Substitutions in a nanobody against an MqsR family toxin

The target is a type II toxin-antitoxin system MqsR family toxin from Bacillales: MPRIAEPREIIDFLTAVKHVAARPGGFDLIPRKETLNVLAEHGWGRSFPRTVVRSLTIRNYSHTDADRDRPGEIWVFGTRIQSVSFYIKLKLDRVDGRHMVRCLSFHPEREGMEPLRFPYQVP

The starting nanobody, numbered sequentially along its chain, is: QVQLVESGGGSVQAGGSLRLSCAASGSTSSILSMGWYRQAPGKQRELVAAIARNGGTYYADFVKGRFTISRDNAKNTVYLQMNSLKPEDTAVYYCKAFALASPGSDDFVDYWGQGTQVTVSS

Predicted complex (target, then binder):
């Protein structure tokens, strides 16, 4: 069951993510079919999702899930890109004593997915 | 290690203004963001406003334009200008820094000030 994080947690998460993603090797785009297809369709390079992640704020936050298979949590954000609502899944992972940002999903929102919620979006 | 010292709290009538200051010292280059939190008796500590190193800001919904967070990077000091104060703003206000444990560290830590009392009477 997804949870809604408190603003403090989201701001700290995004601050950490942006710091880590700025490091060489700190951002790992997971090559899922949907993610790679959308990049190809728009002619976006593999660095484009990192650029989008750097612009996220608490207003883009949707919800947080437990990672069933591994320690840590999966953080879900949404943003509109060219009038399309994108579904973005991030995890702040730790590998060999260093943090790494995993971008697990970067693709348009689809039916059957956990809906984007935006609890902190200002009207 | 980072030390935070708040100042500027006090008593004021509803509708009044106060300006809180939080001076950071020590390993200040490790600070990634700073923020103000508040805790009223019997309530949980809640985020009021935050400012990132790049100047990006966040305000809780209850602020509704009444508070402004700002930072003087040269002094490693964050301010909270509080206008149009209401009795429900009465609380202890805490400064928090979200930081690396040390320069070059891969660990994130929180540093908290001791808090400053704000009392708003009707």
């Amino acid at each position: 069951m997804p949870r809604i994080a408190e603003p403090r947690e989201i701001i700290d998460f995004l601050t950490a993510v942006k710091h880590v993603a700025a490091r060489p090797g700190g951002f790992d785009l997971i090559p899922r079919k949907e993610t790679l297809n959308v990049l190809a369709e728009h002619g976006w390079g593999r660095s484009f999702p990192r650029t989008v992640v750097r612009s996220l704020t608490i207003r883009n936050y949707s919800h947080t899930d437990a990672d069933r298979d591994r320690p840590g949590e999966i953080w879900v954000f949404g943003t509109r890109i060219q009038s399309v609502s994108f579904y973005i899944k991030l995890k702040l992972d730790r590998v060999d004593g260093r943090h790494m940002v995993r971008c697990l999903s970067f693709h348009p929102e689809r039916e059957g997915m956990e809906p984007l919620r935006f609890p902190y979006q200002v009207p | 290690q980072v030390q935070l010292v708040e100042s500027g709290g006090g008593s004021v009538q509803a509708g009044g203004s106060l300006r809180l200051s939080c001076a950071a010292s020590g390993s200040t280059s490790s600070i990634l963001s700073m923020g103000w939190y508040r805790q009223a008796p019997g309530k949980q500590r809640e985020l009021v406003a935050a400012i990132a190193r790049n100047g990006g800001t966040y305000y809780a919904d209850f602020v509704k334009g009444r508070f402004t967070i700002s930072r003087d990077n040269a002094k490693n000091t964050v301010y909270l200008q509080m206008n149009s104060l209401k009795p429900e703003d009465t609380a202890v206000y805490y400064c928090k820094a979200f930081a690396l444990a040390s320069p070059g560290s891969d660990d994130f830590v929180d540093y908290w000030g001791q808090g400053t009392q704000v009392t708003v009477s009707s």

Every structure and binding effect described here is predicted by computation, not measured.

The first mutant combines S33N in CDR1 with Y58W in CDR2. The nanobody's Ser33 only grazes target Thr15, while Tyr58 packs against target Pro7, Ile11 and Ile58. Predicted binding is much stronger, and this becomes the working design. Asn33 hydrogen-bonds to target Asp12 and Thr15, Trp58 covers the same hydrophobic patch as tyrosine, and framework Leu47 gains contact with target Arg8. The longer reach of asparagine may help, though this pair cannot separate the two substitutions.

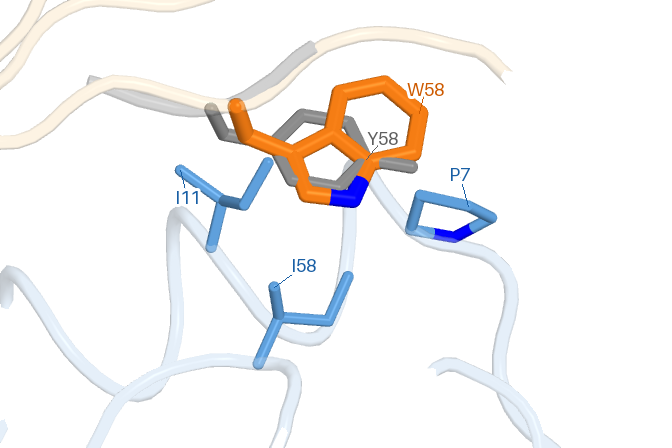
Y58W beside target Pro7, Ile11 and Ile58, with the old side chain gray, the new one orange and the target blue. Each close-up shows one of several predicted models, with close polar atoms joined by dashes; the text follows the consensus of the predictions, so the two can differ.

Next come F98Y and F108V, both in CDR3. Phe98 lies on the target's helical Asp12, Thr15 and Ala16, and Phe108 on its Ala16, His19 and His99. The mutant is predicted to bind far more weakly, with no reliable pose to inspect. Tyrosine's hydroxyl may fit poorly against the helix, or valine may be too short to replace a ring.

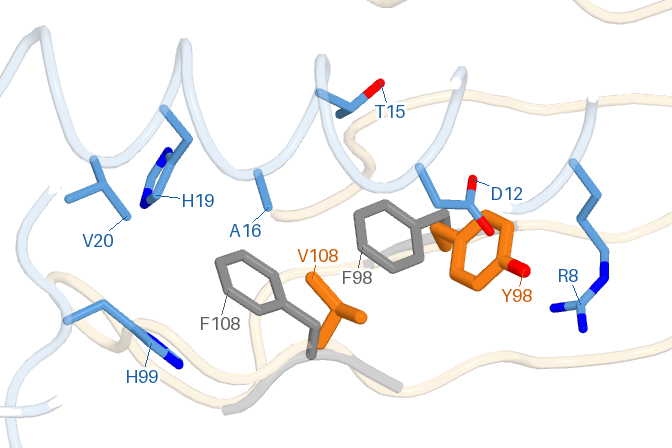
F98Y and F108V overlaid on the earlier pose, near target Asp12, Ala16 and His19.

D106T is paired with F108W. Besides changing the ring beside target His19, this replaces CDR3's Asp106, which salt-bridges to target Arg23, packs against Arg98 and hydrogen-bonds with His99. Predicted binding weakens. Thr106 keeps backbone hydrogen bonds with His99 but loses Arg23 and Arg98, while Trp108 trades His19 for target Val20 and Leu92. The lost charge pair and the shifted ring are both plausible costs.

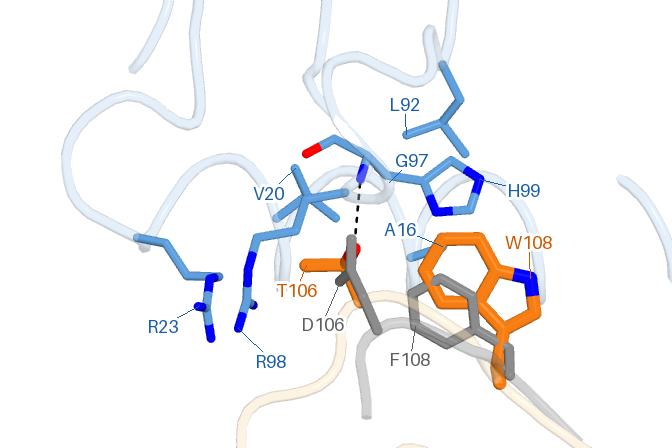
D106T and F108W with target Val20, Arg23, Leu92 and His99.

N33I and F98N swap polar and hydrophobic character at two positions that both touch target Asp12 and Thr15. The result is much weaker predicted binding and no trustworthy complex. Isoleucine cannot make the side-chain hydrogen bonds of Asn33, and asparagine offers less packing surface than Phe98, so either could be responsible.

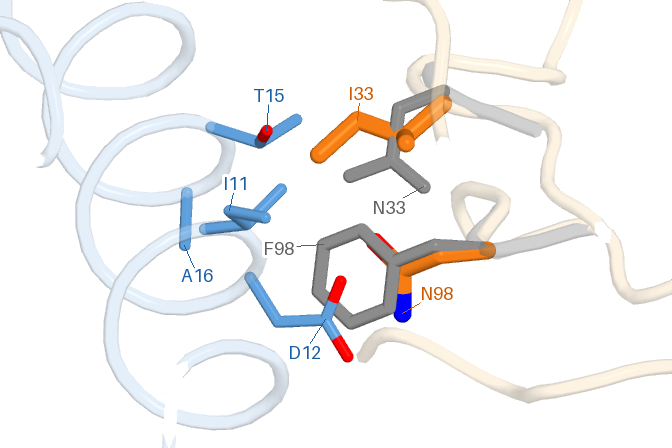
N33I and F98N overlaid on the earlier pose, near target Asp12 and Thr15.

F98Q changes the same ring on the helix, and D110V removes a CDR3 carboxylate close to the like charge of target Asp12. Predicted binding falls sharply, leaving the pose uncertain. Any relief from repulsion may be outweighed by losing the ring, although Asp110 could be useful itself.

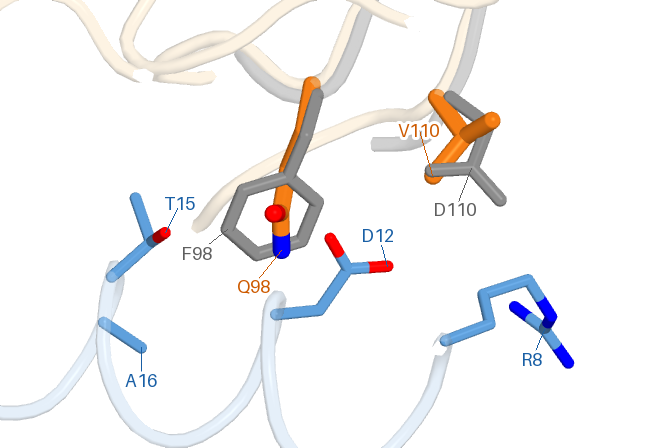
F98Q and D110V overlaid on the earlier pose, near target Arg8 and Asp12.

Elsewhere in CDR3, L100Y replaces a leucine resting on target His19, and D107N neutralizes the salt-bridge partner of target Arg94. This mutant's predicted binding is far weaker, and it has no dependable placement. Tyrosine may crowd the histidine, and asparagine, despite resembling aspartate in shape, cannot supply its charge.

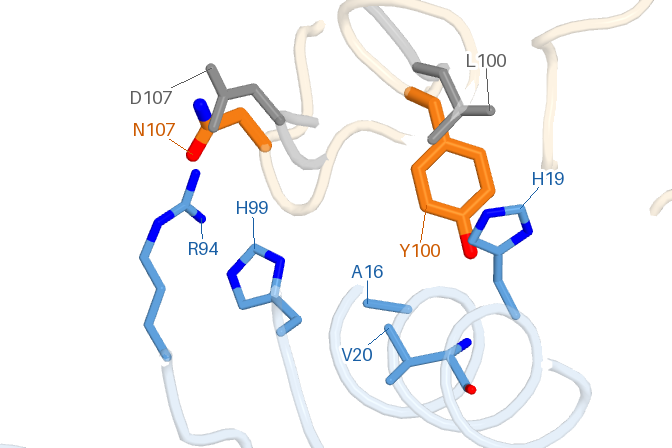
L100Y and D107N overlaid on the earlier pose, near target His19 and Arg94.

L32I and F108L alter two neighbors of target His19: CDR1's Leu32, which also touches target Thr15, and Phe108, which also touches Ala16 and His99. Predicted binding is much weaker, with no convincing pose. Both side chains stay hydrophobic, which suggests that shape matters here too.

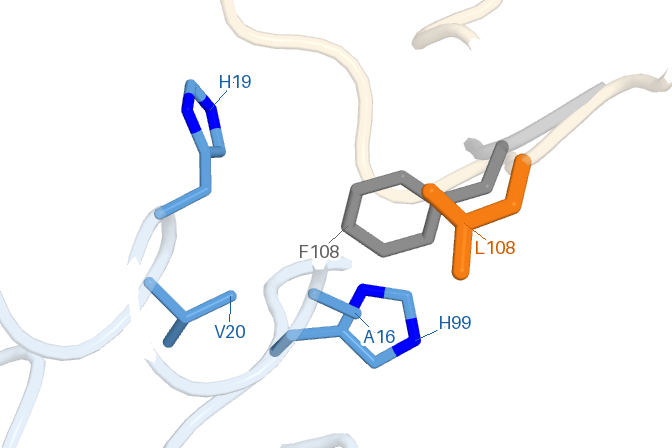
F108L overlaid on the earlier pose, near target Ala16, His19 and His99.

N33K puts a positive charge where asparagine hydrogen-bonds to target Asp12 and Thr15, while L100I moves the branch point of the side chain on target His19. Predicted binding drops steeply. Lys33 does salt-bridge to Asp12, and Ile100 still touches His19. However, the hydrogen bond to Thr15 goes, as do the packing of framework Tyr37 on target Arg8 and an Asp106 hydrogen bond to target His99. The new salt bridge may come at the expense of the wider fit.

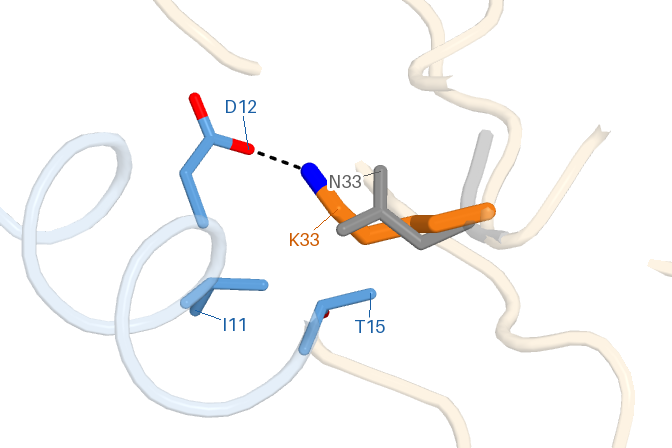
N33K with target Ile11, Asp12 and Thr15.

N33T shortens that same partner of Asp12 and Thr15, and W58Y restores the original ring over target Pro7, Ile11 and Ile58. Binding is predicted to be weaker. Thr33 hydrogen-bonds to Thr15 but no longer to Asp12. Tyr58 holds the patch and adds target Arg59, while Leu47 loses Arg8. Threonine's shorter reach is a likely cost, though it is not tested alone.

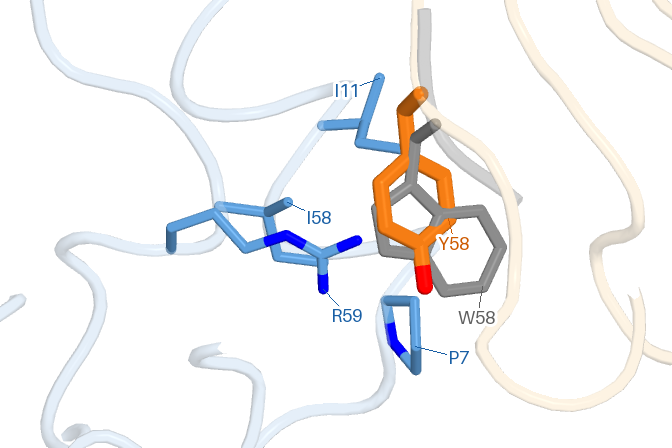
W58Y with target Pro7, Ile11, Ile58 and Arg59.

W58L takes the aromatic ring off the target's Pro7 patch, and D107W puts one in place of the aspartate paired with target Arg94. Much weaker predicted binding follows, without a credible pose. Leucine may cover too little of the patch, while tryptophan adds bulk and gives up the salt bridge.

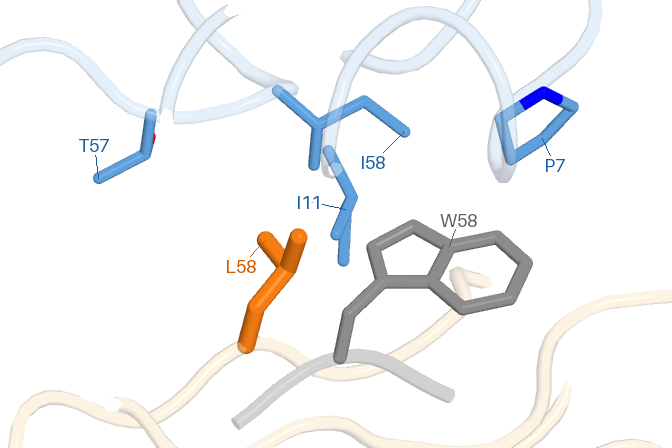
W58L with target Pro7, Ile11 and Ile58.

F98S and F108Q make polar residues of the two phenylalanines that meet at target Ala16. Predicted binding is far weaker, and the complex is poorly defined. The small alanine probably leaves room for broad hydrophobic side chains, which serine and glutamine cannot imitate.

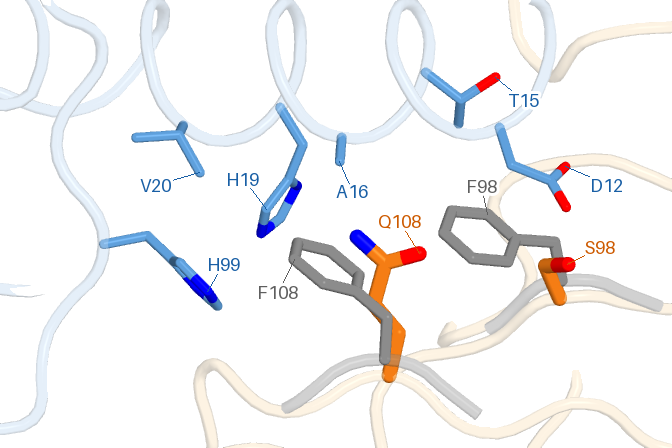
F98S and F108Q overlaid on the earlier pose, near target Thr15, Ala16 and His19.

L100Y and F108V enlarge one contact with target His19 and shrink another. This too greatly weakens predicted binding, and no clear pose emerges. Extra bulk at position 100 apparently cannot make up for less at 108.

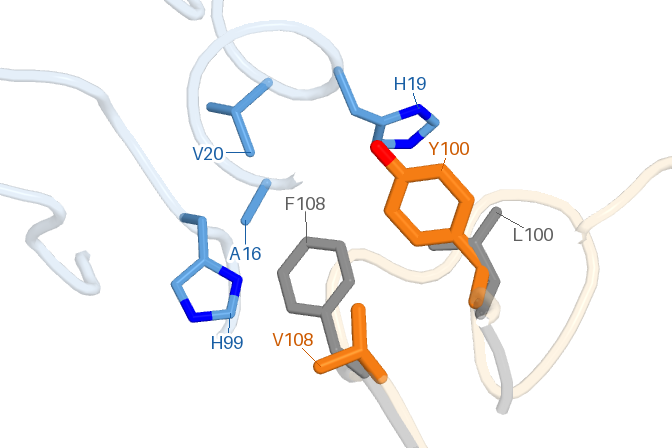
L100Y and F108V overlaid on the earlier pose, near target His19 and His99.

F98W and F108W enlarge both rings around target Ala16. Predicted binding is much weaker, with the placement unresolved. Trp108 still allowed a pose alongside D106T, so Trp98, or crowding between the two tryptophans, is the likelier obstacle.

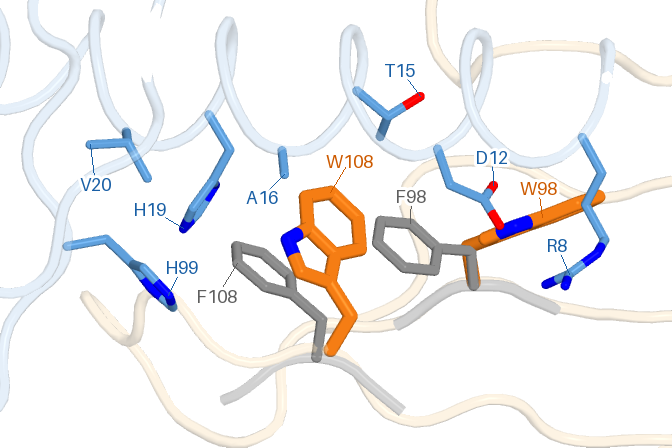
F98W and F108W overlaid on the earlier pose, near target Thr15, Ala16 and His19.

R53M changes a CDR2 arginine that only brushes target His19, and F98S removes the ring over target Asp12, Thr15 and Ala16. The loss in predicted binding is large, and there is no reliable pose. Since Arg53 makes so little contact, suspicion falls mainly on the loss of Phe98.

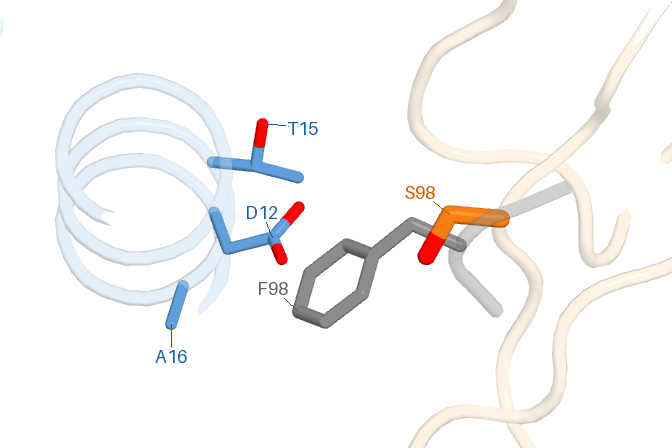
F98S with target Asp12, Thr15 and Ala16.

F98Y and F108Y add just a hydroxyl to each ring flanking target Ala16. Predicted binding is far weaker, again with an uncertain pose. At least one site may lack the space or the hydrogen-bonding partner that a hydroxyl needs.

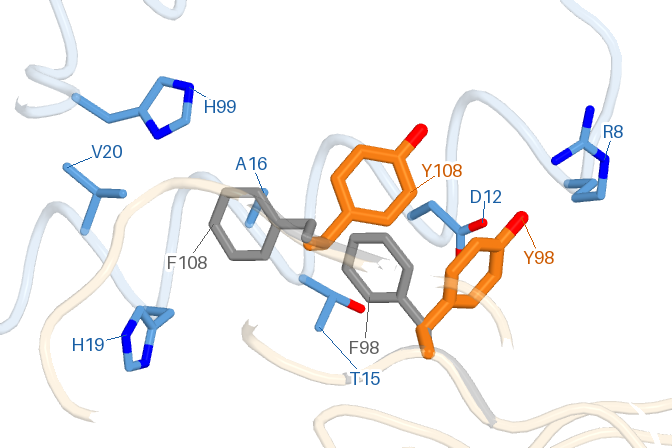
F98Y and F108Y overlaid on the earlier pose, near target Asp12, Ala16 and His19.

S30I changes a CDR1 serine with no consistent target contact, and W58Y again returns tyrosine to target Pro7, Ile11 and Ile58. Predicted binding is stronger, making this the working design, with Asn33 retained. Ile30 has no consistent contact either, Tyr58 covers the same patch, and Leu47 loses Arg8, so the contacts do not explain the gain. Still, tryptophan is evidently dispensable, which points toward Asn33 as the useful part of the first mutant.

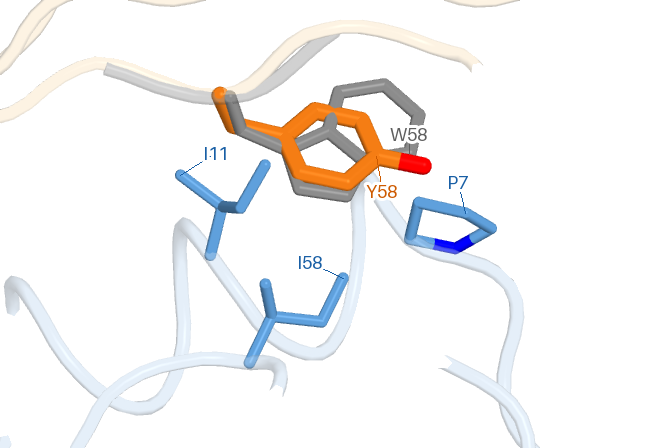
W58Y with target Pro7, Ile11 and Ile58.

D106S is combined with F108I. In the new working design, Asp106 salt-bridges to both Arg23 and Arg94 of the target and hydrogen-bonds with His99, which Phe108 also touches. Predicted binding becomes much weaker, and no dependable pose remains. Removing a charge and a ring together probably undermines CDR3's hold around His99.

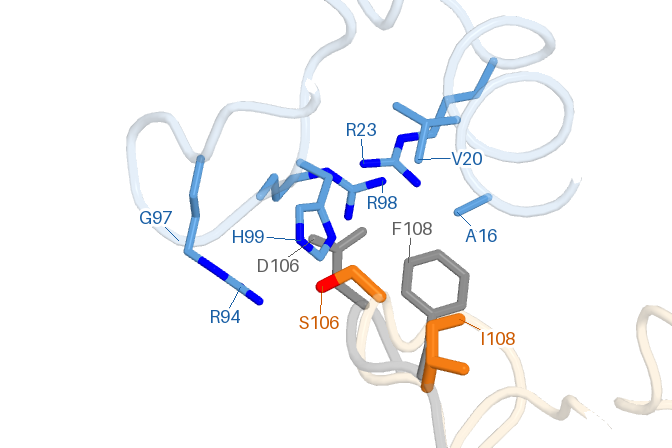
D106S and F108I overlaid on the earlier pose, near target Arg23, Arg94 and His99.

Y58V shrinks the ring on target Pro7, Ile11 and Ile58, while D106Y replaces the aspartate paired with target Arg23 and Arg94. The mutant is predicted to bind far more weakly. Val58 loses Pro7, and Phe108 slips off target His19. Tyr106 packs against Arg23 and hydrogen-bonds to target Arg98, but these contacts seem insufficient to offset the lost salt bridges and packing.

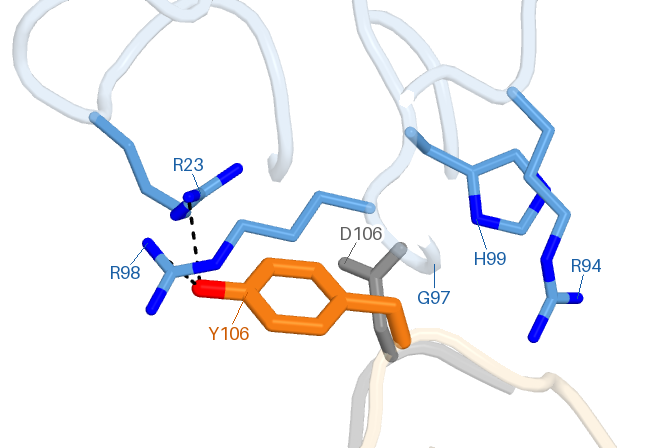
D106Y with target Arg23, Arg94, Arg98 and His99.

The best design overall carries S30I and S33N, with position 58 back at tyrosine. Its modelled interface is confident, and its predicted binding is much stronger than that of the start.

Its sequence is: QVQLVESGGGSVQAGGSLRLSCAASGSTSIILNMGWYRQAPGKQRELVAAIARNGGTYYADFVKGRFTISRDNAKNTVYLQMNSLKPEDTAVYYCKAFALASPGSDDFVDYWGQGTQVTVSS

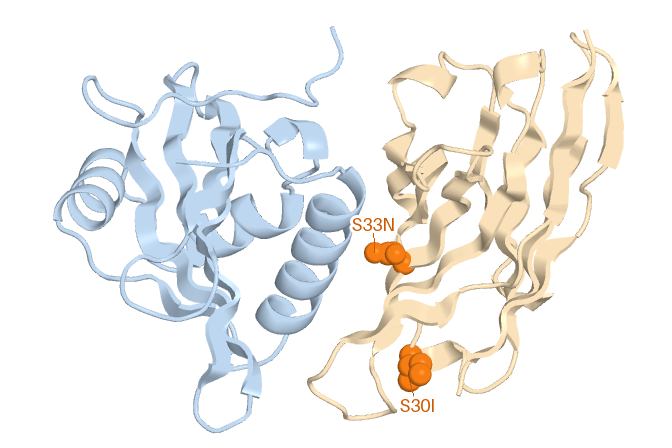
The final complex, with the target pale blue, the nanobody pale orange and side chains differing from the start as orange spheres.

Although substitutions were only tested in pairs, the predictions consistently favor phenylalanine at nanobody positions 98 and 108, over the target helix around Ala16, with leucines at 32 and 100 against His19. Every mutant that changes either phenylalanine has weaker predicted binding, whether the replacement is polar, aliphatic or another aromatic. Position 58 appears to need tyrosine or tryptophan to span target Pro7, Ile11 and Ile58.

For polar contacts, the predictions favor asparagine at 33, reaching both Asp12 and Thr15 of the target, and aspartates at 106 and 107, facing its Arg23 and Arg94. Avoid neutralizing those aspartates, shrinking the rings, or assuming that a single new salt bridge will help. Nanobody Lys96 and Asp110 each lie near a like charge, yet in the best design they pair with target Asp12 and Arg8 respectively, so consider all of a charge's neighbors before removing it.